# Substitutions in a nanobody designed against an acyl carrier protein

The target was the polyketide-8 synthase acyl carrier protein from Actinomycetes.

Target sequence: MAEITDDIRERVKKIVCDILEVEPAELTETTVYTEEFGADSLAVIEILTALEDTLDVSIDQAEAPRMVSLAGIYDVLAEA

Starting nanobody (numbered sequentially, not by an antibody scheme): QWQLVESGGGLVQAGGSLRLSCTASGFTLSSYYSGWYRQTAGNEREWVAFILSKDRLVYADSVEGRFTISRDNAKNTVYLQMNSLKPEDTAVYYCAAHSPYREGLPRIHYWGQGTPVTVSS

Here is the predicted structure of the unmutated complex.
């Protein structure tokens, strides 16, 4: 799988912050936003859906439990 | 002026069924993620079921297999079919619509006024 570029990382962070309605400064790569911000499982699926639509990729919904941090999202995207 | 109007709530015995309806006016419901939340006394609203982009249907674990969400685009209406109801399903059910993510645009959230559902033992 191609390596995740800095452009993709920045786009992912913006999408996550916009959906969670949090400031970029509040979100680090290892922040578990389901724990830190109380994001529910719908928010995680919304992030998954927005990433598919914006990056024109397909993500198995079974990956949602891994997509609770930026680091987790990057791992999922690198494997696609 | 936008509006979401719920109907179909009421009192039902455990094991019974109800069908909730929510009709949108002032905007096209299919352009939004649409679905249902519920709220019990003293708790935050929790999502129940949603229709996301490409008609992805998602359900909270507590209702999967018992509830079915659907939308009739011609009637601008989203439905929640609630089967095998339990006393734990007692709540005020809210229709909601959320704009999909769009770069550079704020998210828009529409809420109905709620329809109470009581499930008796």

Every structure and outcome described here came from a model's prediction, not from an experiment.

## Step 1: Tyr101→Arg

With Tyr101→Arg adopted in CDR3, the target was predicted to be held more tightly. The tyrosine had rested against target Ile15, Asp18, Ile19 and Ala50. Arginine gave up Ala50 but added a salt bridge to Asp18, probably suiting this patch because its long stem could lie along the isoleucines while its charged tip met the acid. Binder Arg107 also gained a hydrogen bond to the target backbone. This design became the baseline.

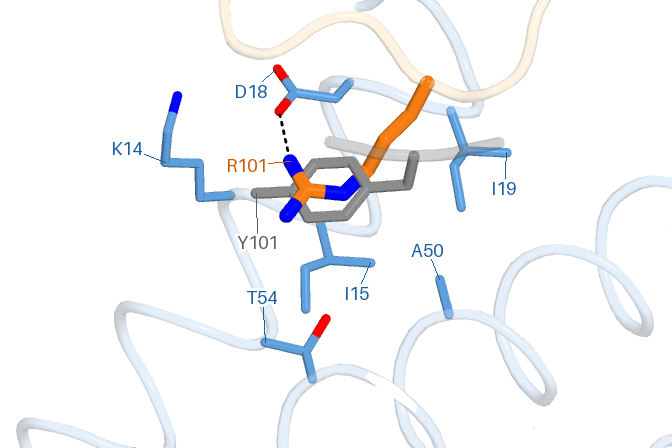
Tyr101→Arg, with the old side chain in gray, the new one in orange, and target residues including Ile15, Asp18 and Ile19 in blue. Dashes in these pictures mark polar contacts in a single prediction; only those that persist from model to model count as bonds in the text.

## Step 2: Gly104→Tyr

For Gly104→Tyr in CDR3, the computed consequence was that binding held about level. Glycine had only grazed target Lys14 and Asp18, and tyrosine merely brushed Lys14. The ring apparently found little to settle against, and the substitution was not kept.

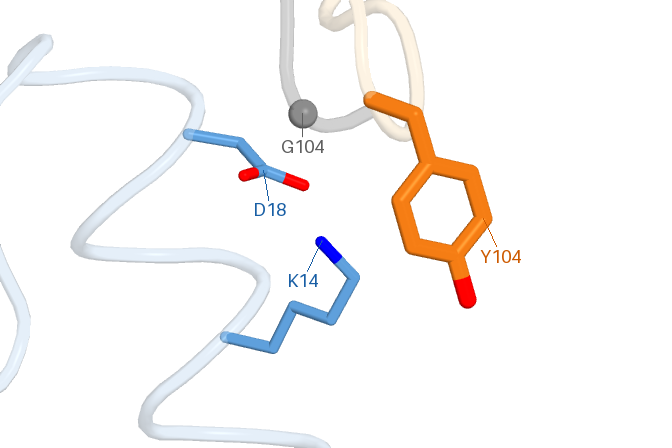
Gly104→Tyr beside target Lys14 and Asp18.

## Step 3: Arg101→Tyr and Leu105→Thr

Where Arg101→Tyr and Leu105→Thr were made, predicted affinity slipped. Tyrosine regained target Ala50 but offered Asp18 a hydrogen bond in place of a salt bridge. Neither residue at binder position 105 touched the target consistently, so the reversal of step 1 was the likelier cause. The baseline stood.

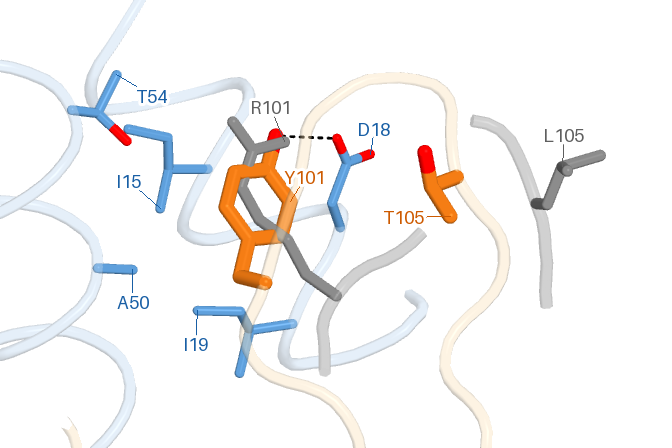
Arg101→Tyr and Leu105→Thr, with target Ile15, Asp18, Ile19 and Ala50.

## Step 4: Arg101→Trp and Glu103→Arg

On this prediction, Arg101→Trp with Glu103→Arg made binding much weaker. The nanobody shifted, and position 101 left the target's Asp18 patch for Leu20, Ala39 and Ala43. Position 103 exchanged target Lys14 for Glu21, Val22, Phe37 and a salt bridge to Glu26. These new contacts apparently could not replace the old arrangement, and both substitutions were dropped.

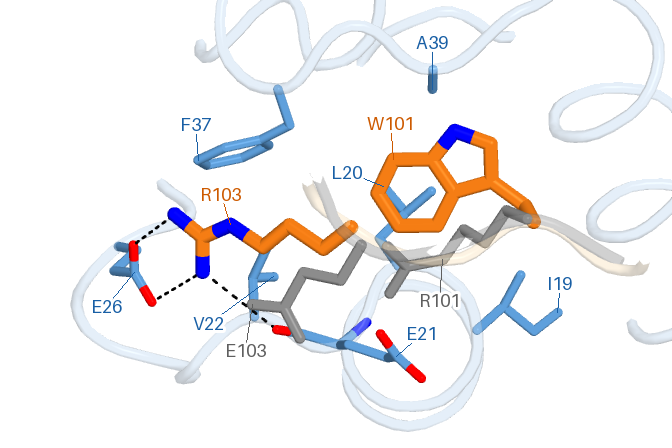
Arg101→Trp and Glu103→Arg near target Leu20, Glu21 and Glu26, with the old binder overlaid on the new pose.

## Step 5: Arg101→Trp and Arg107→Lys

With Arg101→Trp and Arg107→Lys in place, the modelled grip was about as tight as before. This time tryptophan covered target Ile15, Asp18, Ile19 and Thr54 and hydrogen-bonded to Asp18. Lysine kept Arg107's bond to the backbone of target Ile19, while the salt bridge moved from Glu46 to Glu21. Each replacement seemed to preserve much of its predecessor's role, but neither was carried forward.

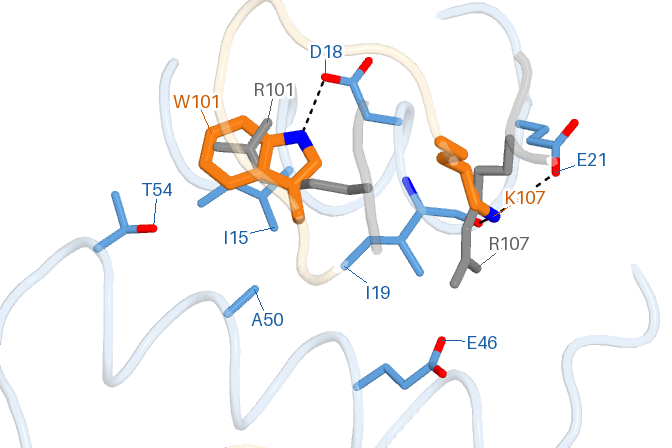
Arg101→Trp and Arg107→Lys, with target Asp18, Ile19, Glu21 and Glu46.

## Step 6: Arg101→Ala and Arg107→Leu

The predicted consequence of Arg101→Ala with Arg107→Leu was worse binding. Alanine reached only target Ile19, while leucine could supply neither Arg107's backbone hydrogen bond to that residue nor its salt bridge to target Glu46. Removing positive charges opposite an acidic surface plausibly explained the decline. The pair was set aside.

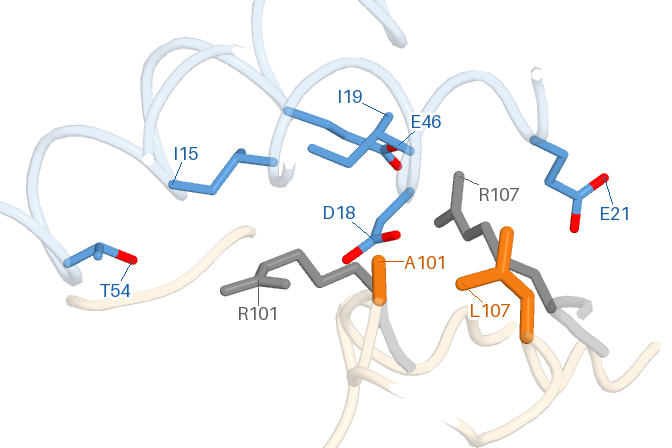
Arg101→Ala and Arg107→Leu, with target Asp18, Ile19, Glu21 and Glu46.

## Step 7: Arg56→His and Arg101→Lys

Where Arg56→His and Arg101→Lys were introduced, computed affinity fell sharply. In CDR2, Arg56 had hydrogen-bonded to target Thr49 and paired with Glu52, whereas histidine bonded to Gln61 instead. Lys101 retained a positive charge yet touched only target Ile15, suggesting that charge alone did not reproduce arginine's fit. The two effects could not be separated, and neither substitution was kept.

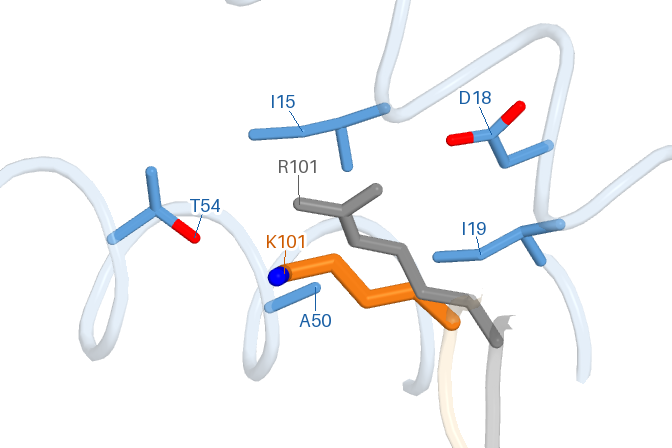
Arg101→Lys beside target Ile15, Asp18 and Ile19.

## Step 8: Val58→Trp

In the model, Val58→Trp made binding far weaker. This CDR2 valine had sat lightly against target Leu42, Ile45 and Gln61. The tryptophan variant could not be placed reliably on the target, so no contacts could explain the result. Valine stayed.

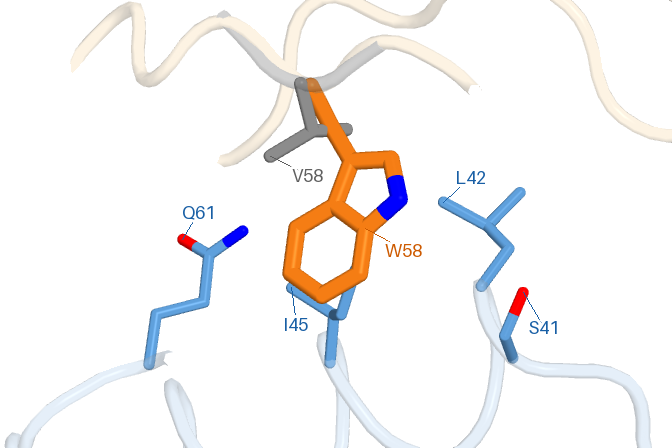
Val58→Trp overlaid on the earlier design's pose, with target Ser41, Leu42, Ile45 and Gln61.

## Step 9: Phe50→Ile and Ser53→Gln

With Phe50→Ile and Ser53→Gln in CDR2, the target was expected to be held much more weakly. Isoleucine still met target Leu42, as phenylalanine had, and glutamine turned a glancing contact with target Asp53 into a hydrogen bond. Binder Leu52 lost its hold on Leu42, and binder Arg56 its hydrogen bond to Thr49. Poorer hydrophobic packing may have contributed, though the contacts hardly explained so large a drop. The baseline remained.

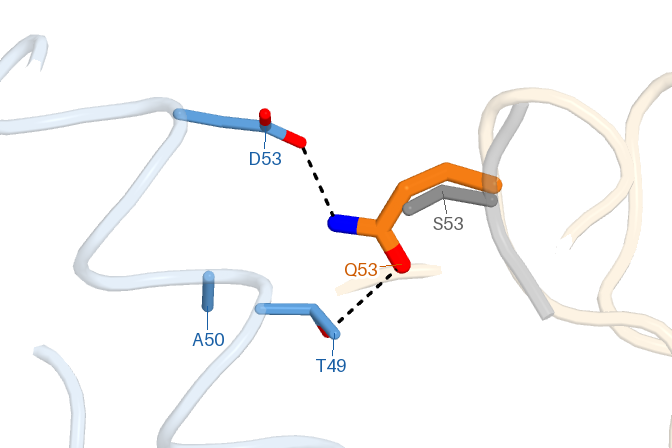
Ser53→Gln beside target Thr49, Ala50 and Asp53.

## Step 10: His98→Lys

For His98→Lys in CDR3, the prediction was that binding improved. Histidine had made no lasting contact in the baseline, whereas lysine formed a salt bridge with target Glu46. A longer, reliably charged side chain probably suited this acid, which binder Leu52 now touched as well. Lys98 joined Arg101 in the baseline.

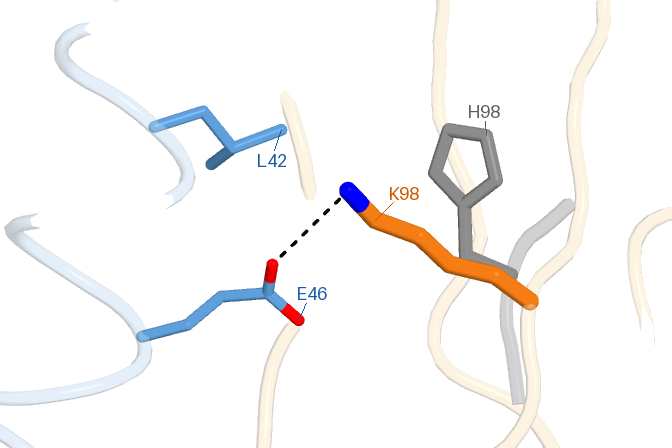
His98→Lys beside target Leu42 and Glu46.

## Step 11: Tyr33→His and Leu105→Thr

Where Tyr33→His and Leu105→Thr were made, modelled affinity climbed. The CDR1 tyrosine had only skimmed target Glu46, but the smaller histidine nestled against it and formed a hydrogen bond. Binder position 105 again had no steady partner. The contacts pointed toward His33, although no variant tested it alone. Both substitutions entered the baseline.

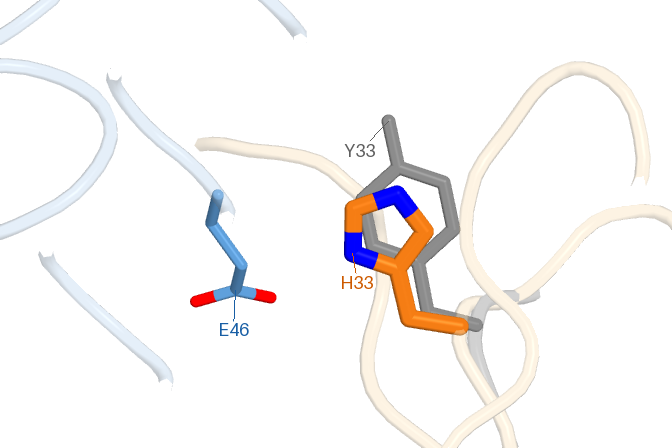
Tyr33→His beside target Glu46.

## Step 12: Arg101→Tyr and Arg102→Ser

On this prediction, Arg101→Tyr with Arg102→Ser made binding much weaker. Arg102 had formed salt bridges with target Asp18 and Glu23 and hydrogen bonds to the backbone at Cys17, Asp18 and Val22. Serine kept none of them. Tyrosine touched more of the target than Arg101, which in this baseline simply lay against Asp18 and Ile19, but that apparently could not compensate. Binder His33 also lost target Glu46, and the pair was discarded.

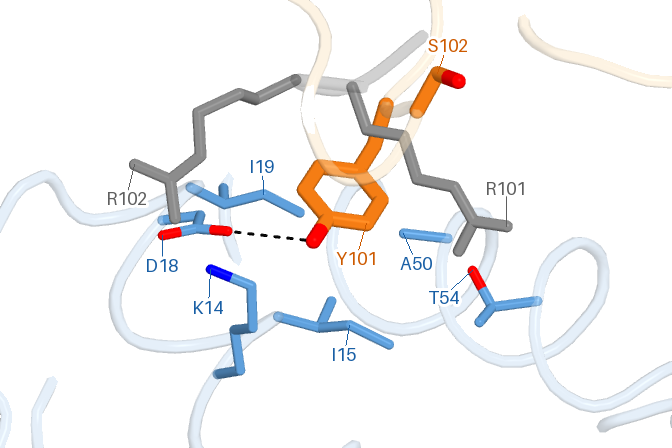
Arg101→Tyr and Arg102→Ser near target Ile15, Asp18 and Ile19, with the old binder overlaid on the new pose.

## Step 13: Ser53→Arg and Lys54→His

With Ser53→Arg and Lys54→His in CDR2, the predicted hold on the target loosened. Arginine gained a salt bridge to target Asp53, but histidine reduced Lys54's bridge with that acid to a hydrogen bond, and binder Arg56 lost its own bridge there. Moving the charge along the loop seemed a poor trade, and the baseline was unchanged.

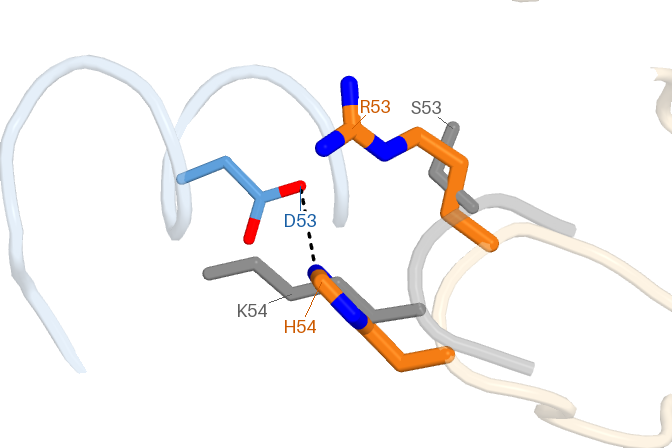
Ser53→Arg and Lys54→His beside target Asp53.

## Step 14: Arg101→Tyr and Arg107→Leu

The computed consequence of Arg101→Tyr with Arg107→Leu was far worse binding. Tyrosine returned to its familiar patch around target Asp18. Leucine, as in step 6, gave up Arg107's links to target Ile19, Glu21 and Glu46, and binder His33 let go of Glu46 too. Position 107 probably needed a polar tip, though it had not been changed alone. Neither substitution was retained.

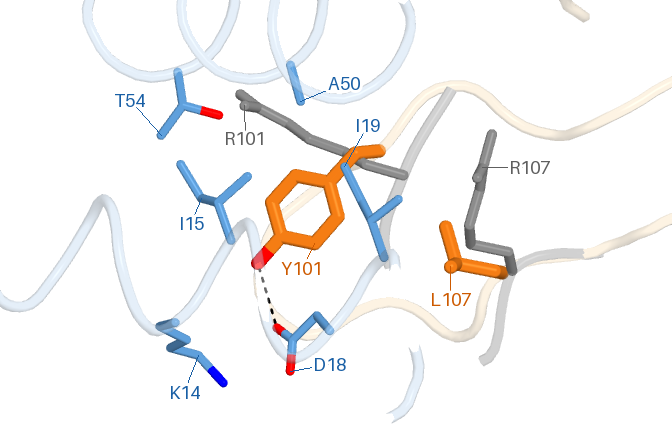
Arg101→Tyr and Arg107→Leu near target Ile15, Asp18 and Ile19, with the old binder overlaid on the new pose.

## Step 15: Arg56→Tyr

Where Arg56→Tyr was made, predicted affinity dropped steeply. Tyrosine spread across target Ile45, Leu48, Thr49, Glu52 and Gln61, with hydrogen bonds to Glu52 and the Ile59 backbone. However, arginine's salt bridges to target Glu52 and Asp53 vanished, as did the hydrogen bonds from binder His33 to Glu46 and binder Trp47 to Ser41. Charge pairing appeared to matter more here than broad contact, and Arg56 stayed.

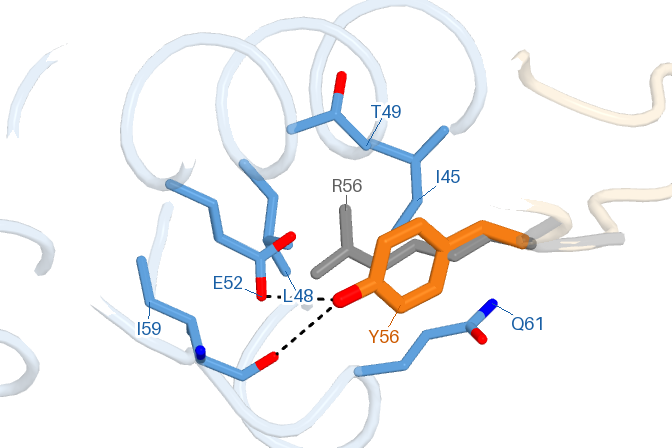
Arg56→Tyr near target Ile45, Thr49 and Glu52, with the old binder overlaid on the new pose.

## Step 16: Val58→Trp

Modelled on the updated baseline, Val58→Trp made binding much weaker. Unlike valine, the ring pressed against target Ser41, Leu42, Ile45, Gln61 and Ala64 and hydrogen-bonded to Ser41. Meanwhile, binder Trp47 lost its own bond to Ser41, and binder His33 lost target Glu46. The bulky residue may have made its contacts at the expense of existing ones. It was not kept.

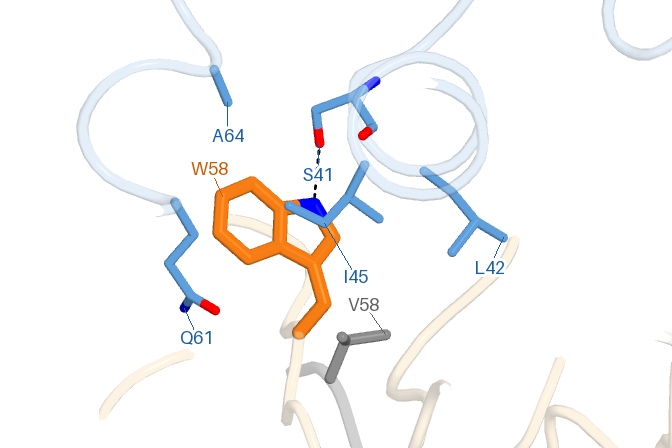
Val58→Trp among target Ser41, Leu42, Ile45, Gln61 and Ala64.

## Step 17: Arg101→Val

With Arg101→Val, the target was predicted to be held far less tightly. Valine touched target Ile15 and Ile19 but no longer engaged Asp18, and the binder also lost packing at target Glu46 and Asp53. A short hydrophobic side chain seemed to serve only part of this mixed patch, so arginine remained.

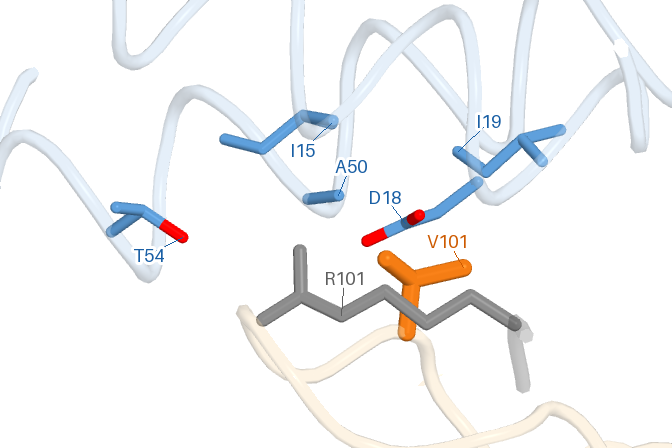
Arg101→Val beside target Ile15, Asp18 and Ile19.

## Step 18: Arg102→Ser and Arg107→His

For Arg102→Ser with Arg107→His, the modelled result was a large loss of binding. Serine reduced Arg102's network to a faint touch on target Asp18. Histidine still bonded to target Glu21 but missed the Ile19 backbone and Glu46. Either loss could have mattered, although the echo of step 12 supported a role for Arg102. The baseline stood.

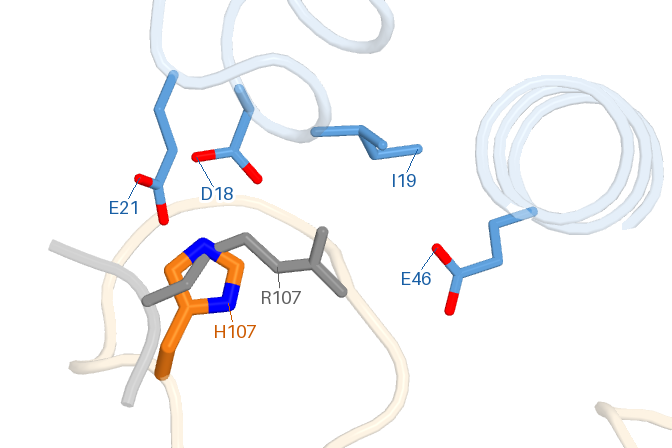
Arg107→His beside target Asp18, Ile19, Glu21 and Glu46.

## Step 19: Lys54→Asn

Where Lys54→Asn was made, computed affinity was roughly preserved. A hydrogen bond replaced lysine's salt bridge to target Asp53. Binder Arg56 also lost its bridge there but gained hydrogen bonds to target Thr49 and Gln61, perhaps offsetting the cost. Binder His33 lost its hydrogen bond to Glu46, so that loss alone was unlikely to explain the earlier steep drops. Lys54 was retained.

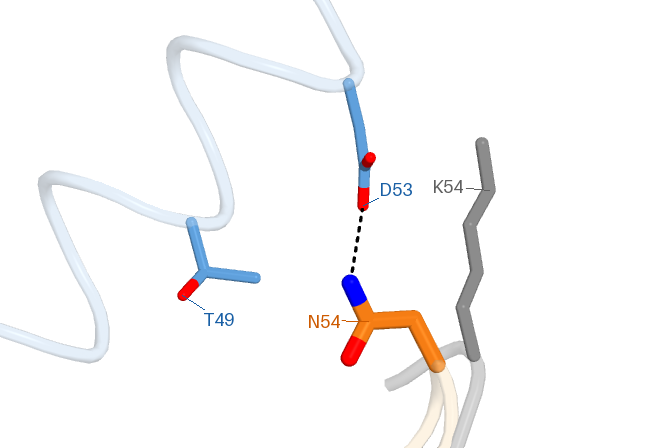
Lys54→Asn beside target Thr49 and Asp53.

## The resulting design

The best design was the baseline from step 11, carrying Tyr33→His, His98→Lys, Tyr101→Arg and Leu105→Thr. It was predicted to bind far better than the starting nanobody, and its interface was modelled with confidence.

Final sequence: QWQLVESGGGLVQAGGSLRLSCTASGFTLSSYHSGWYRQTAGNEREWVAFILSKDRLVYADSVEGRFTISRDNAKNTVYLQMNSLKPEDTAVYYCAAKSPRREGTPRIHYWGQGTPVTVSS

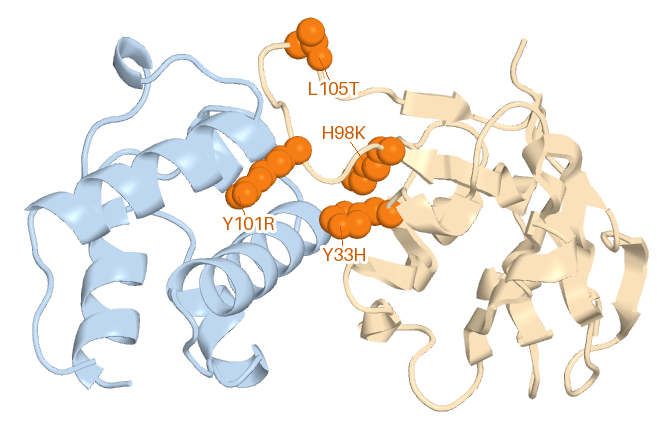
The whole final complex, with the target in pale blue, the binder in pale orange and the side chains that differ from the start as orange spheres.

## What this target wants from a binder

The predictions favored long, positively charged side chains placed against the target's acids. In CDR3, Lys98 and Arg107 paired with target Glu46, while Arg102 bridged target Asp18 and Glu23 and gripped the nearby backbone. Position 101 did best with arginine lying across target Asp18 and Ile19, although tryptophan did about as well when accompanied by Lys107. In CDR2, the predictions favored Arg56 against target Glu52 and Asp53, while position 54 tolerated a neutral hydrogen-bonding residue.

Ring-bearing residues completed the modelled interface. Framework Trp47 covered target Leu42 and Ile45 and bonded to Ser41, with binder Phe50 also on Leu42. Binder His33 and His109 hydrogen-bonded to target Glu46 and Glu21, respectively.

The predictions disfavored tryptophan at binder position 58, tyrosine at 56 and valine at 101. They also went against the paired substitutions that stripped the charge from 102 or 107, replaced Phe50, moved the charge from 54 to 53, or combined Trp101 with Arg103. Extra contacts alone were a poor guide to predicted affinity: the favored designs added partners for the target's acids while leaving the main charge pairs in place.